Designing a nanobody against a Bacteriovoracales cyclic nucleotide-binding domain protein

This site poses a problem of mixed chemistry. Its strands and loops put lysines, glutamines and hydrophobic side chains close together, so a binder must accommodate charge, hydrogen bonding and nonpolar surface within one patch.

The target is a cyclic nucleotide-binding domain protein from Bacteriovoracales, possibly just one domain of it: MRKLENGNVLTLDKNTVDEISSHADVHTYPLQSNLYYEGQIPVVGYLLLEGHIQLLKNKKVKSVLSKGTLLGVHELMTNSPAQYSAQILPNTKVCFLDKSTILEFIHEHDTEDVGDLFKKLMIS

The starting nanobody is: EVQLVESGGGLVQAGGSLRLSCVASGIILEDHQMAWYRQPPGNERDWVATIVDDDTFYADSVKGRFTVSRDNAKNTLYLQMNSLEPEDTATYYCWDFDTNIWGQGTLVTVSS

Folding the sequences together gives this model.
């Protein structure tokens, strides 16, 4: 697990992606859109399933995230402002993770590896 | 009016190289975030590369083989494609993030 300076993002393996996404709604974005802005507290966490998301600081692109990346969870769960804006690029699919879903992973018995992941994101 | 016109596509053998061009009008290309996308037959357009200011970004599938660049004097964006594979077969599009304008595309076919 790697802690990224670019906005508390984490790249997950396929099995972990599949486990998380099976418990949440998938949203499809054919066109560019904004997920959240630098300085805002995200209202859900996001798991990138297909396509790409770019991160910006001071309106400058800092990185382009690929599928399997989890973002916004640290900020959501700690009520802290996002360090980067997150923008969806065309033809992207994203899984939305609300707070209750994340708490279920943290507290549920058979998802302990995923729950430990979420706990570590909250500490950072 | 913003226009993007791609060229340089064609048929190439696996392992070969091509350079695609995208000539822009109605914008100063240097001031915009520009990207290459590709659409394989029967699939959605998929991101290939981005150039913005002095920074470049690449999809994992093309990293090390493709290079995006621009010639500001010609207001032209380039995609140098090396070590081409049959999986690179697609229509390649130039895209301006800031205006959301796409070119018409140029077809690249990589034969084995």
């Amino acid at each position: 697990m790697r802690k990224l300076e670019n906005g508390n993002v984490l790249t997950l393996d396929k099995n972990t992606v599949d486990e998380i996404s099976s418990h949440a709604d998938v949203h499809t974005y054919p066109l560019q859109s904004n997920l959240y802005y630098e300085g805002q507290i995200p209202v859900v966490g996001y798991l990138l399933l297909e396509g790409h998301i770019q991160l910006l600081k001071n309106k400058k692109v800092k990185s382009v995230l690929s599928k399997g990346t989890l973002l916004g969870v640290h900020e959501l769960m700690t009520n802290s402002p996002a360090q980067y804006s997150a923008q969806i690029l065309p033809n992207t699919k994203v899984c939305f993770l609300d707070k209750s879903t994340i708490l279920e992973f943290i507290h549920e018995h058979d998802t302990e590896d995923v729950g430990d992941l979420f706990k570590k994101l909250m500490i950072s | 009016e913003v226009q993007l016109v791609e060229s340089g596509g064609g048929l190439v053998q696996a392992g070969g190289s091509l350079r695609l061009s995208c000539v822009a009008s109605g914008i100063i290309l240097e001031d915009h975030q520009m990207a290459w996308y590709r659409q394989p037959p029967g699939n959605e357009r998929d991101w290939v590369a981005t150039i913005v200011d002095d920074d470049t970004f690449y999809a994992d599938s093309v990293k090390g083989r493709f290079t995006v660049s621009r010639d500001n004097a010609k207001n032209t964006l380039y995609l140098q494609m090396n070590s081409l594979e049959p999986e690179d077969t697609a229509t390649y599009y130039c895209w301006d993030f800031d205006t959301n304008i796409w070119g018409q595309g140029t077809l690249v076919t990589v034969s084995s």

Every structure here is computed, as is every verdict on whether binding rises, falls or holds. Residues are numbered sequentially along each chain, with no antibody scheme. Mutations are always in the binder, and each variant is compared with the baseline, the best design so far.

1. Q: Up, down or flat: how does Asp55Gly with Phe97Leu affect predicted binding? A: Down. In CDR2, Asp55 forms a salt bridge with target Lys60, which glycine cannot replace. In CDR3, Phe97 rests against target Gln32 and Leu89, whereas leucine only grazes its neighbors. Binder Gln33 also trades its hydrogen bond to target Gln54 for backbone partners. Either mutation could be responsible.

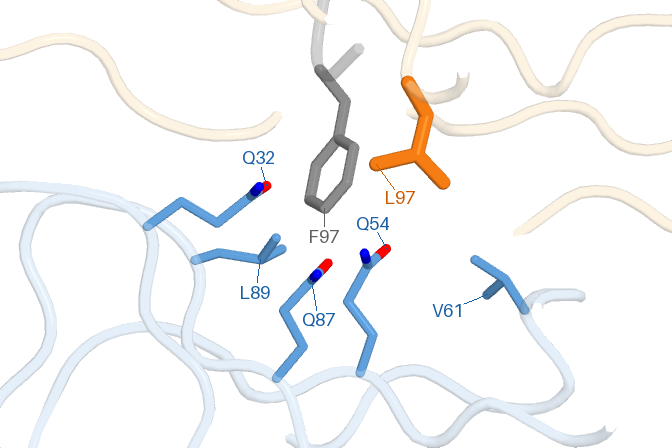
Phe97Leu near target Gln32, Gln54, Val61, Gln87 and Leu89, with the old side chain gray, the new one orange and target residues blue. Here and below, any dashes link polar atoms that lie close in one sampled model; a bond that most other predictions lack is treated as absent in the text.

2. Q: Evaluate Val52Asp with Phe97His: better, worse or equivalent? A: A better binder, as modelled. Asp52 in CDR2 keeps valine's contact with target Val61 and adds a hydrogen bond to its backbone. His97 gives up target Leu89 but hydrogen-bonds to Gln32 and Gln87. Both mutations plausibly satisfy polar groups that hydrophobic side chains cannot, and both enter the baseline.

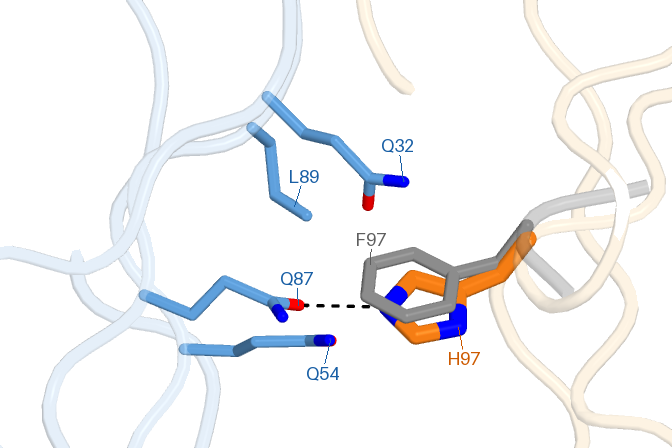
Phe97His among target Gln32, Gln54, Gln87 and Leu89.

3. Q: Does Phe57Glu with Trp95His improve binding? A: No, a large regression is predicted. Phe57 in CDR2 lies along the target strand from Val61 to Val64, and Trp95 in CDR3 covers target Gln32, Leu89 and Pro90. The variant cannot be placed reliably, so lost aromatic packing is only a possible explanation.

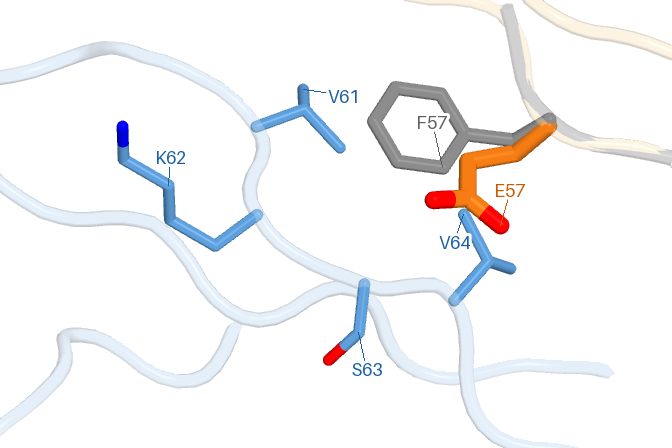
Phe57Glu, overlaid on the baseline pose, beside target Val61 through Val64.

4. Q: Does predicted binding go up, down or stay flat with Asp52Leu and Asp53Gly? A: Sharply down. In the baseline, Asp52 bonds to the backbone of target Val61, and its CDR2 neighbor Asp53 pairs with target Lys60. Neither replacement has a side chain capable of those interactions, and no convincing pose emerges.

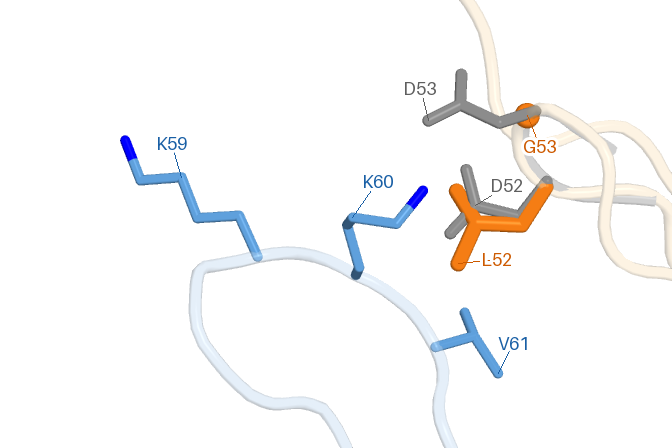
Asp52Leu and Asp53Gly, overlaid on the baseline pose, near target Lys59, Lys60 and Val61.

5. Q: Is Phe57Pro with Asn100Asp a better, worse or equivalent binder? A: Far worse, by prediction. The nanobody docks differently, with Pro57 against target His52 instead of the Val61 strand. CDR3 position 100 moves from brushing target Gln32 to brushing Leu4. Proline lacks phenylalanine's broad face and may also distort the binder's backbone.

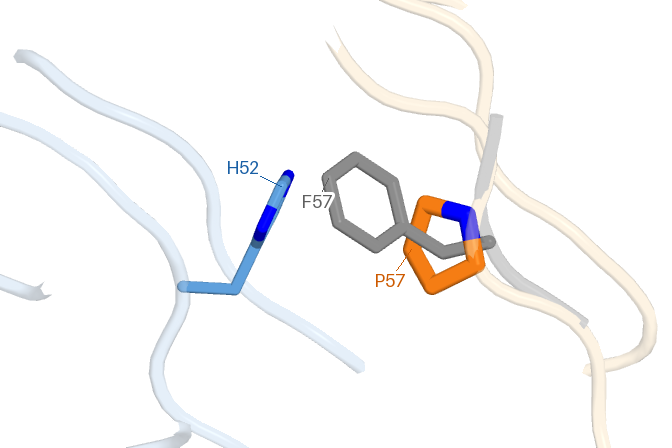
Phe57Pro near target His52, with the baseline overlaid on the new pose.

6. Q: Is Trp95Asn with Thr99Asn an improvement? A: Yes, a computed improvement. Asn95 gives up tryptophan's packing on target Gln32, Leu89 and Pro90, while CDR3 position 99 has no lasting contact before or after. However, binder framework residues Tyr37 and Trp47 now reach Pro90 and Leu89, respectively. Removing bulk may let the framework settle closer. Both mutations carry forward.

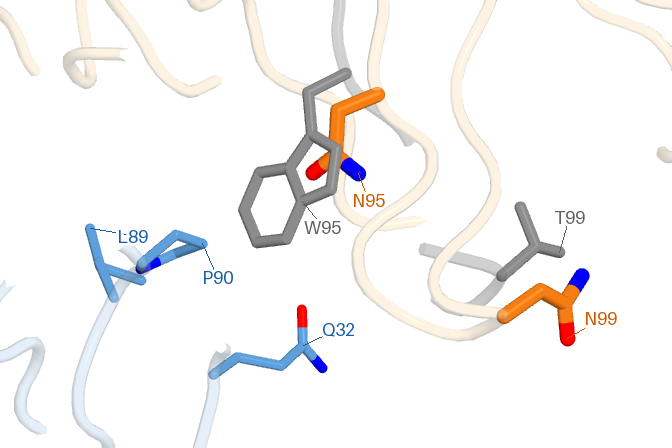
Trp95Asn and Thr99Asn with target Gln32, Leu89 and Pro90.

7. Q: Up, down or flat for Gln33Met with Asp53Glu? A: Predicted binding goes far down. Gln33 in CDR1 hydrogen-bonds to target Gln54 and touches Val61; in a shifted pose, methionine meets Leu65 and Ser66 instead. Glu53 loses the salt bridge to target Lys60 despite keeping its charge, and binder His97 loses a hydrogen bond to Gln54. Side-chain length may matter alongside polarity.

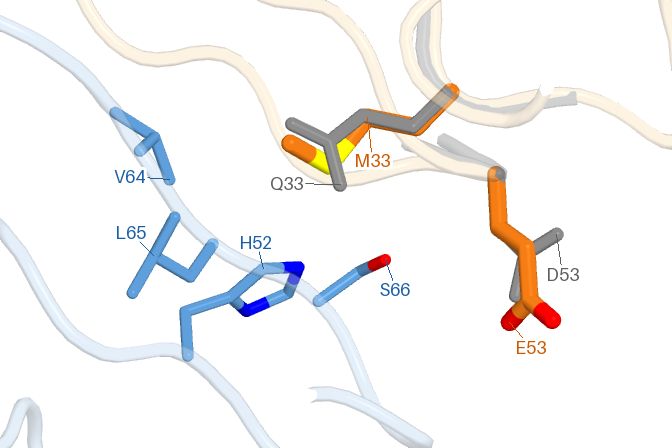
Gln33Met and Asp53Glu near target His52, Val64, Leu65 and Ser66, with the baseline overlaid on the new pose.

8. Q: Evaluate Asp55Glu with Phe57Lys: better, worse or equivalent? A: A much worse binder in the model. Glu55 merely skims target Val61, whereas aspartate pairs with Lys60. Lys57 hydrogen-bonds to the backbone of target Lys62 and still touches Val64, but covers less of the strand than the ring does. Its positive charge may also sit poorly near the target's lysines.

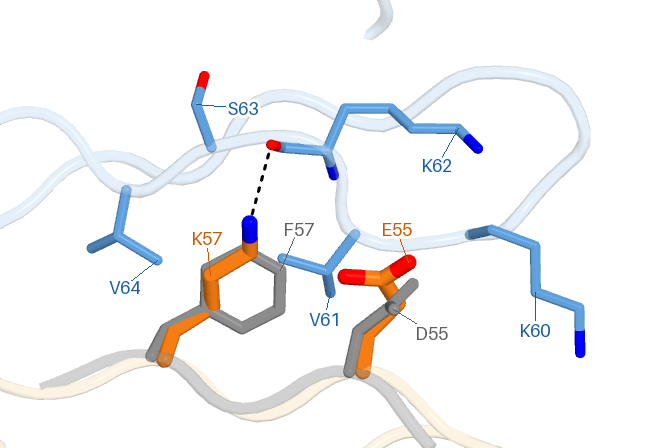
Phe57Lys and Asp55Glu along target Lys60 through Val64.

9. Q: Does Asp53Arg with Phe57Trp improve binding? A: No, the prediction is a severe regression. No dependable pose is found. Arginine puts positive charge where Asp53 pairs with target Lys60, and tryptophan may be too bulky for Phe57's place on the strand, but their effects cannot be separated.

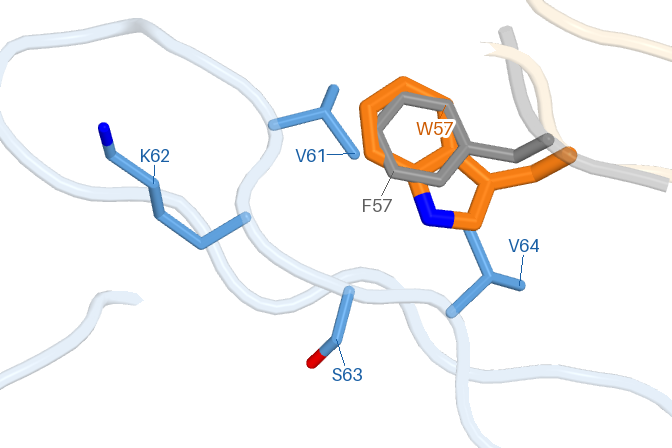
Phe57Trp beside target Val61 through Val64.

10. Q: Which way do Asp52Phe and Asp53Glu move predicted binding? A: Steeply down. The nanobody adopts another pose. Phe52 lies against target His52, Ser66 and Lys67, and Glu53 pairs with Lys67 instead of Lys60. These new contacts apparently fail to replace the old ones, including Asp52's bond to the target's Val61 backbone.

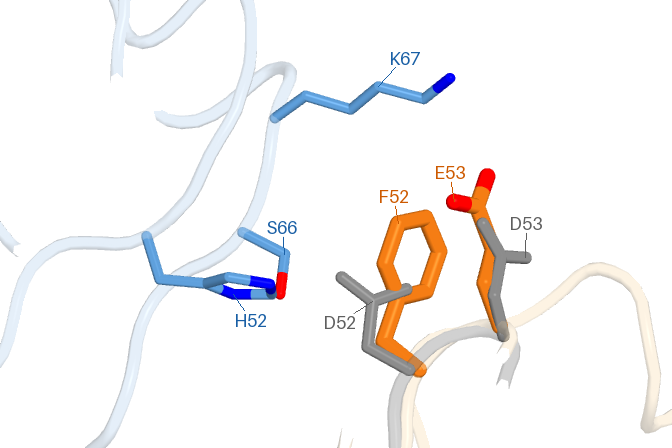
Asp52Phe and Asp53Glu near target His52, Ser66 and Lys67, with the baseline overlaid on the new pose.

11. Q: Better, worse or equivalent: Ala59Leu with Asn95Gln? A: Better, as computed. Glutamine is one methylene longer than asparagine, and Gln95 hydrogen-bonds to target Gln32 where Asn95 makes no stable contact. CDR2 position 59 only brushes target His52 with either side chain. The new bond is the likelier cause, though it is not tested alone. Both mutations join the baseline.

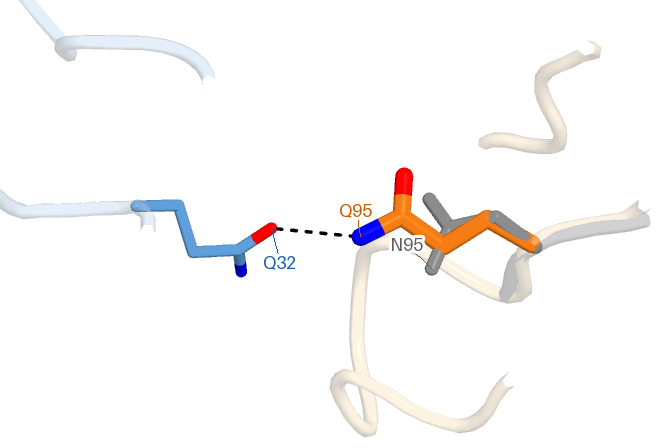
Asn95Gln next to target Gln32.

12. Q: Is Asp53Gln with Leu59Tyr an improvement? A: No, a large predicted regression. Neutral glutamine cannot keep Asp53's salt bridge to target Lys60, and tyrosine adds bulk where Leu59 grazes target His52. The pose is too uncertain to show which matters.

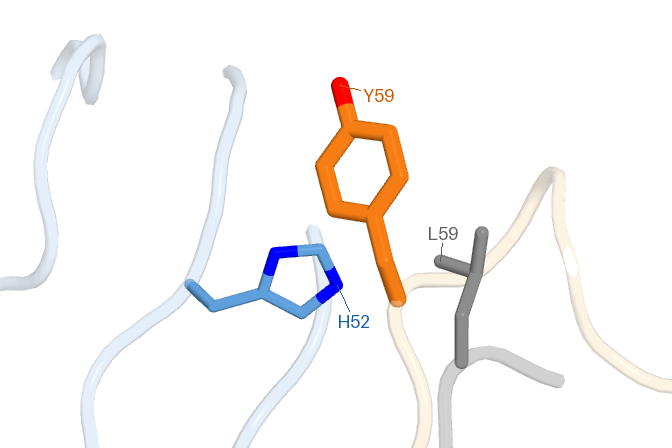
Leu59Tyr near target His52.

13. Q: Up, down or flat with Asp53Tyr and Phe57Leu? A: Down, in the prediction. The binder reorients. Tyr53 finds no steady partner in place of target Lys60, and Leu57 leaves the Val61 strand for target His52. Hydrophobicity alone may not be enough at position 57, although the lost charge clouds that inference.

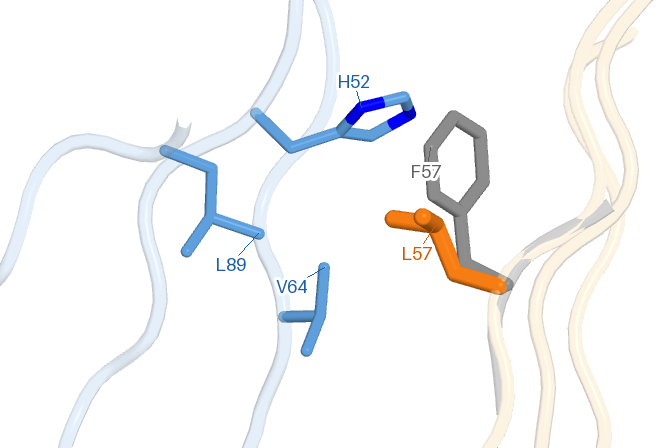
Phe57Leu near target His52, Val64 and Leu89, with the baseline overlaid on the new pose.

14. Q: Evaluate Asp55Ala with Asn100Thr: better, worse or equivalent? A: Predicted to be far worse. In this baseline, Asp55 only skims target Val61, while Asn100 rests on target Gln32. The variant binds in a different orientation, with Ala55 grazing target His52 and Thr100 against Arg2. The modest original contacts do not readily explain so large a drop.

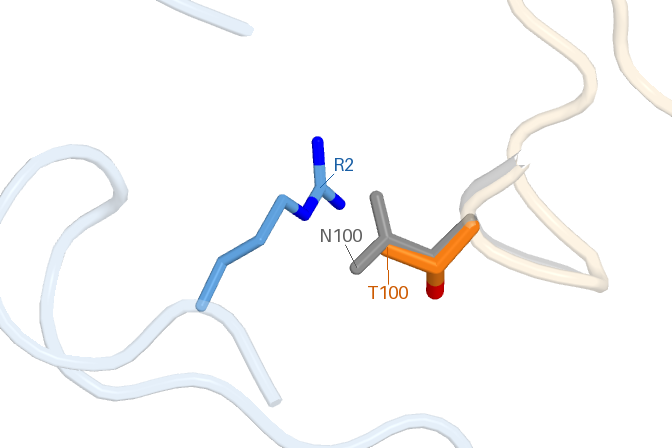
Asn100Thr near target Arg2, with the baseline overlaid on the new pose.

15. Q: Does Asp55Tyr with Leu59Phe improve binding? A: No, a major regression is computed. Asp55 and Leu59 lightly touch target Val61 and His52, respectively. In a rearranged complex, Tyr55 sits on His52 and Phe59 on target Lys60. Large rings at these peripheral positions may favor a poorer arrangement.

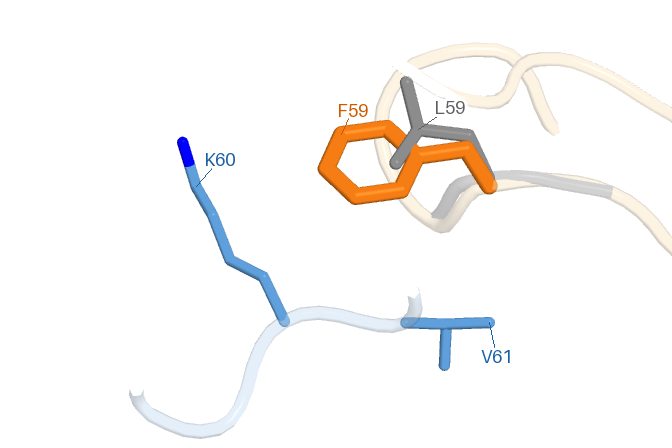
Leu59Phe near target Lys60 and Val61, with the baseline overlaid on the new pose.

16. Q: Up, down or flat for Gln33Arg with Phe57Met? A: Far down, as modelled. No trustworthy pose remains. Arginine may be too long or too positive to reproduce Gln33's bond to target Gln54, and flexible methionine lacks the flat ring that Phe57 lays along the strand.

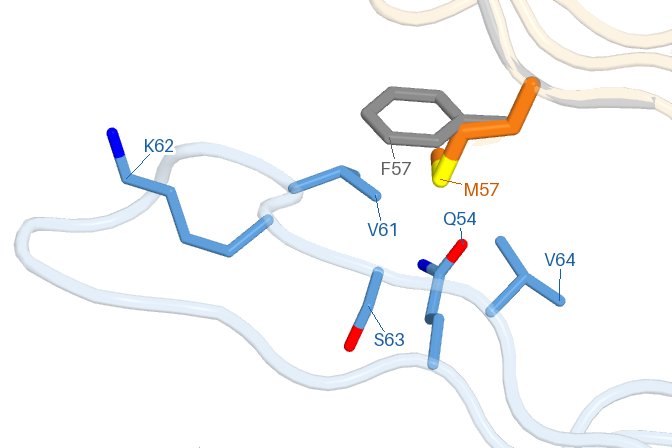
Phe57Met, overlaid on the baseline pose, near target Gln54 and Val61 through Val64.

The best design comes from variant 11 and carries Val52Asp, Ala59Leu, Trp95Gln, Phe97His and Thr99Asn. It has a confidently modelled interface and is predicted to bind far better than the start.

Its sequence is: EVQLVESGGGLVQAGGSLRLSCVASGIILEDHQMAWYRQPPGNERDWVATIDDDDTFYLDSVKGRFTVSRDNAKNTLYLQMNSLEPEDTATYYCQDHDNNIWGQGTLVTVSS

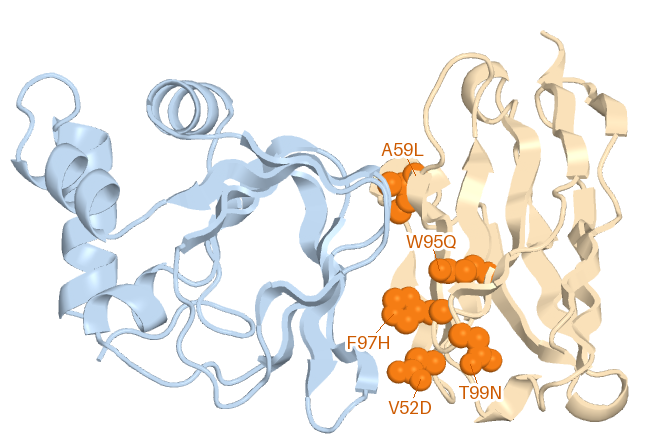
The final complex, with the target pale blue, the binder pale orange and side chains that differ from the start as orange spheres.

What does this target want? Every variant changes two residues, so preferences at single positions remain inferences. Along the target's Lys60 to Val64 strand, the predictions favor short acidic side chains and a flat ring: binder Asp52 for the Val61 backbone, Asp53 for Lys60, and Phe57 for packing. Facing target Gln32, Gln54 and Gln87, they favor the hydrogen-bonding side chains of binder Gln33, Gln95 and His97, with Asn100 resting on Gln32.

The binder's framework completes the modelled interface. Trp47 covers target His52, Val64 and Leu89, Tyr37 and Trp102 meet Pro90, and Glu44 and the Arg45 backbone engage Asn91. These framework positions are never mutated here.

The predictions argue against replacing binder Phe57, Gln33 or Asp55, lengthening or neutralizing Asp53, putting hydrophobic side chains at 52, or adding aromatic bulk at 59.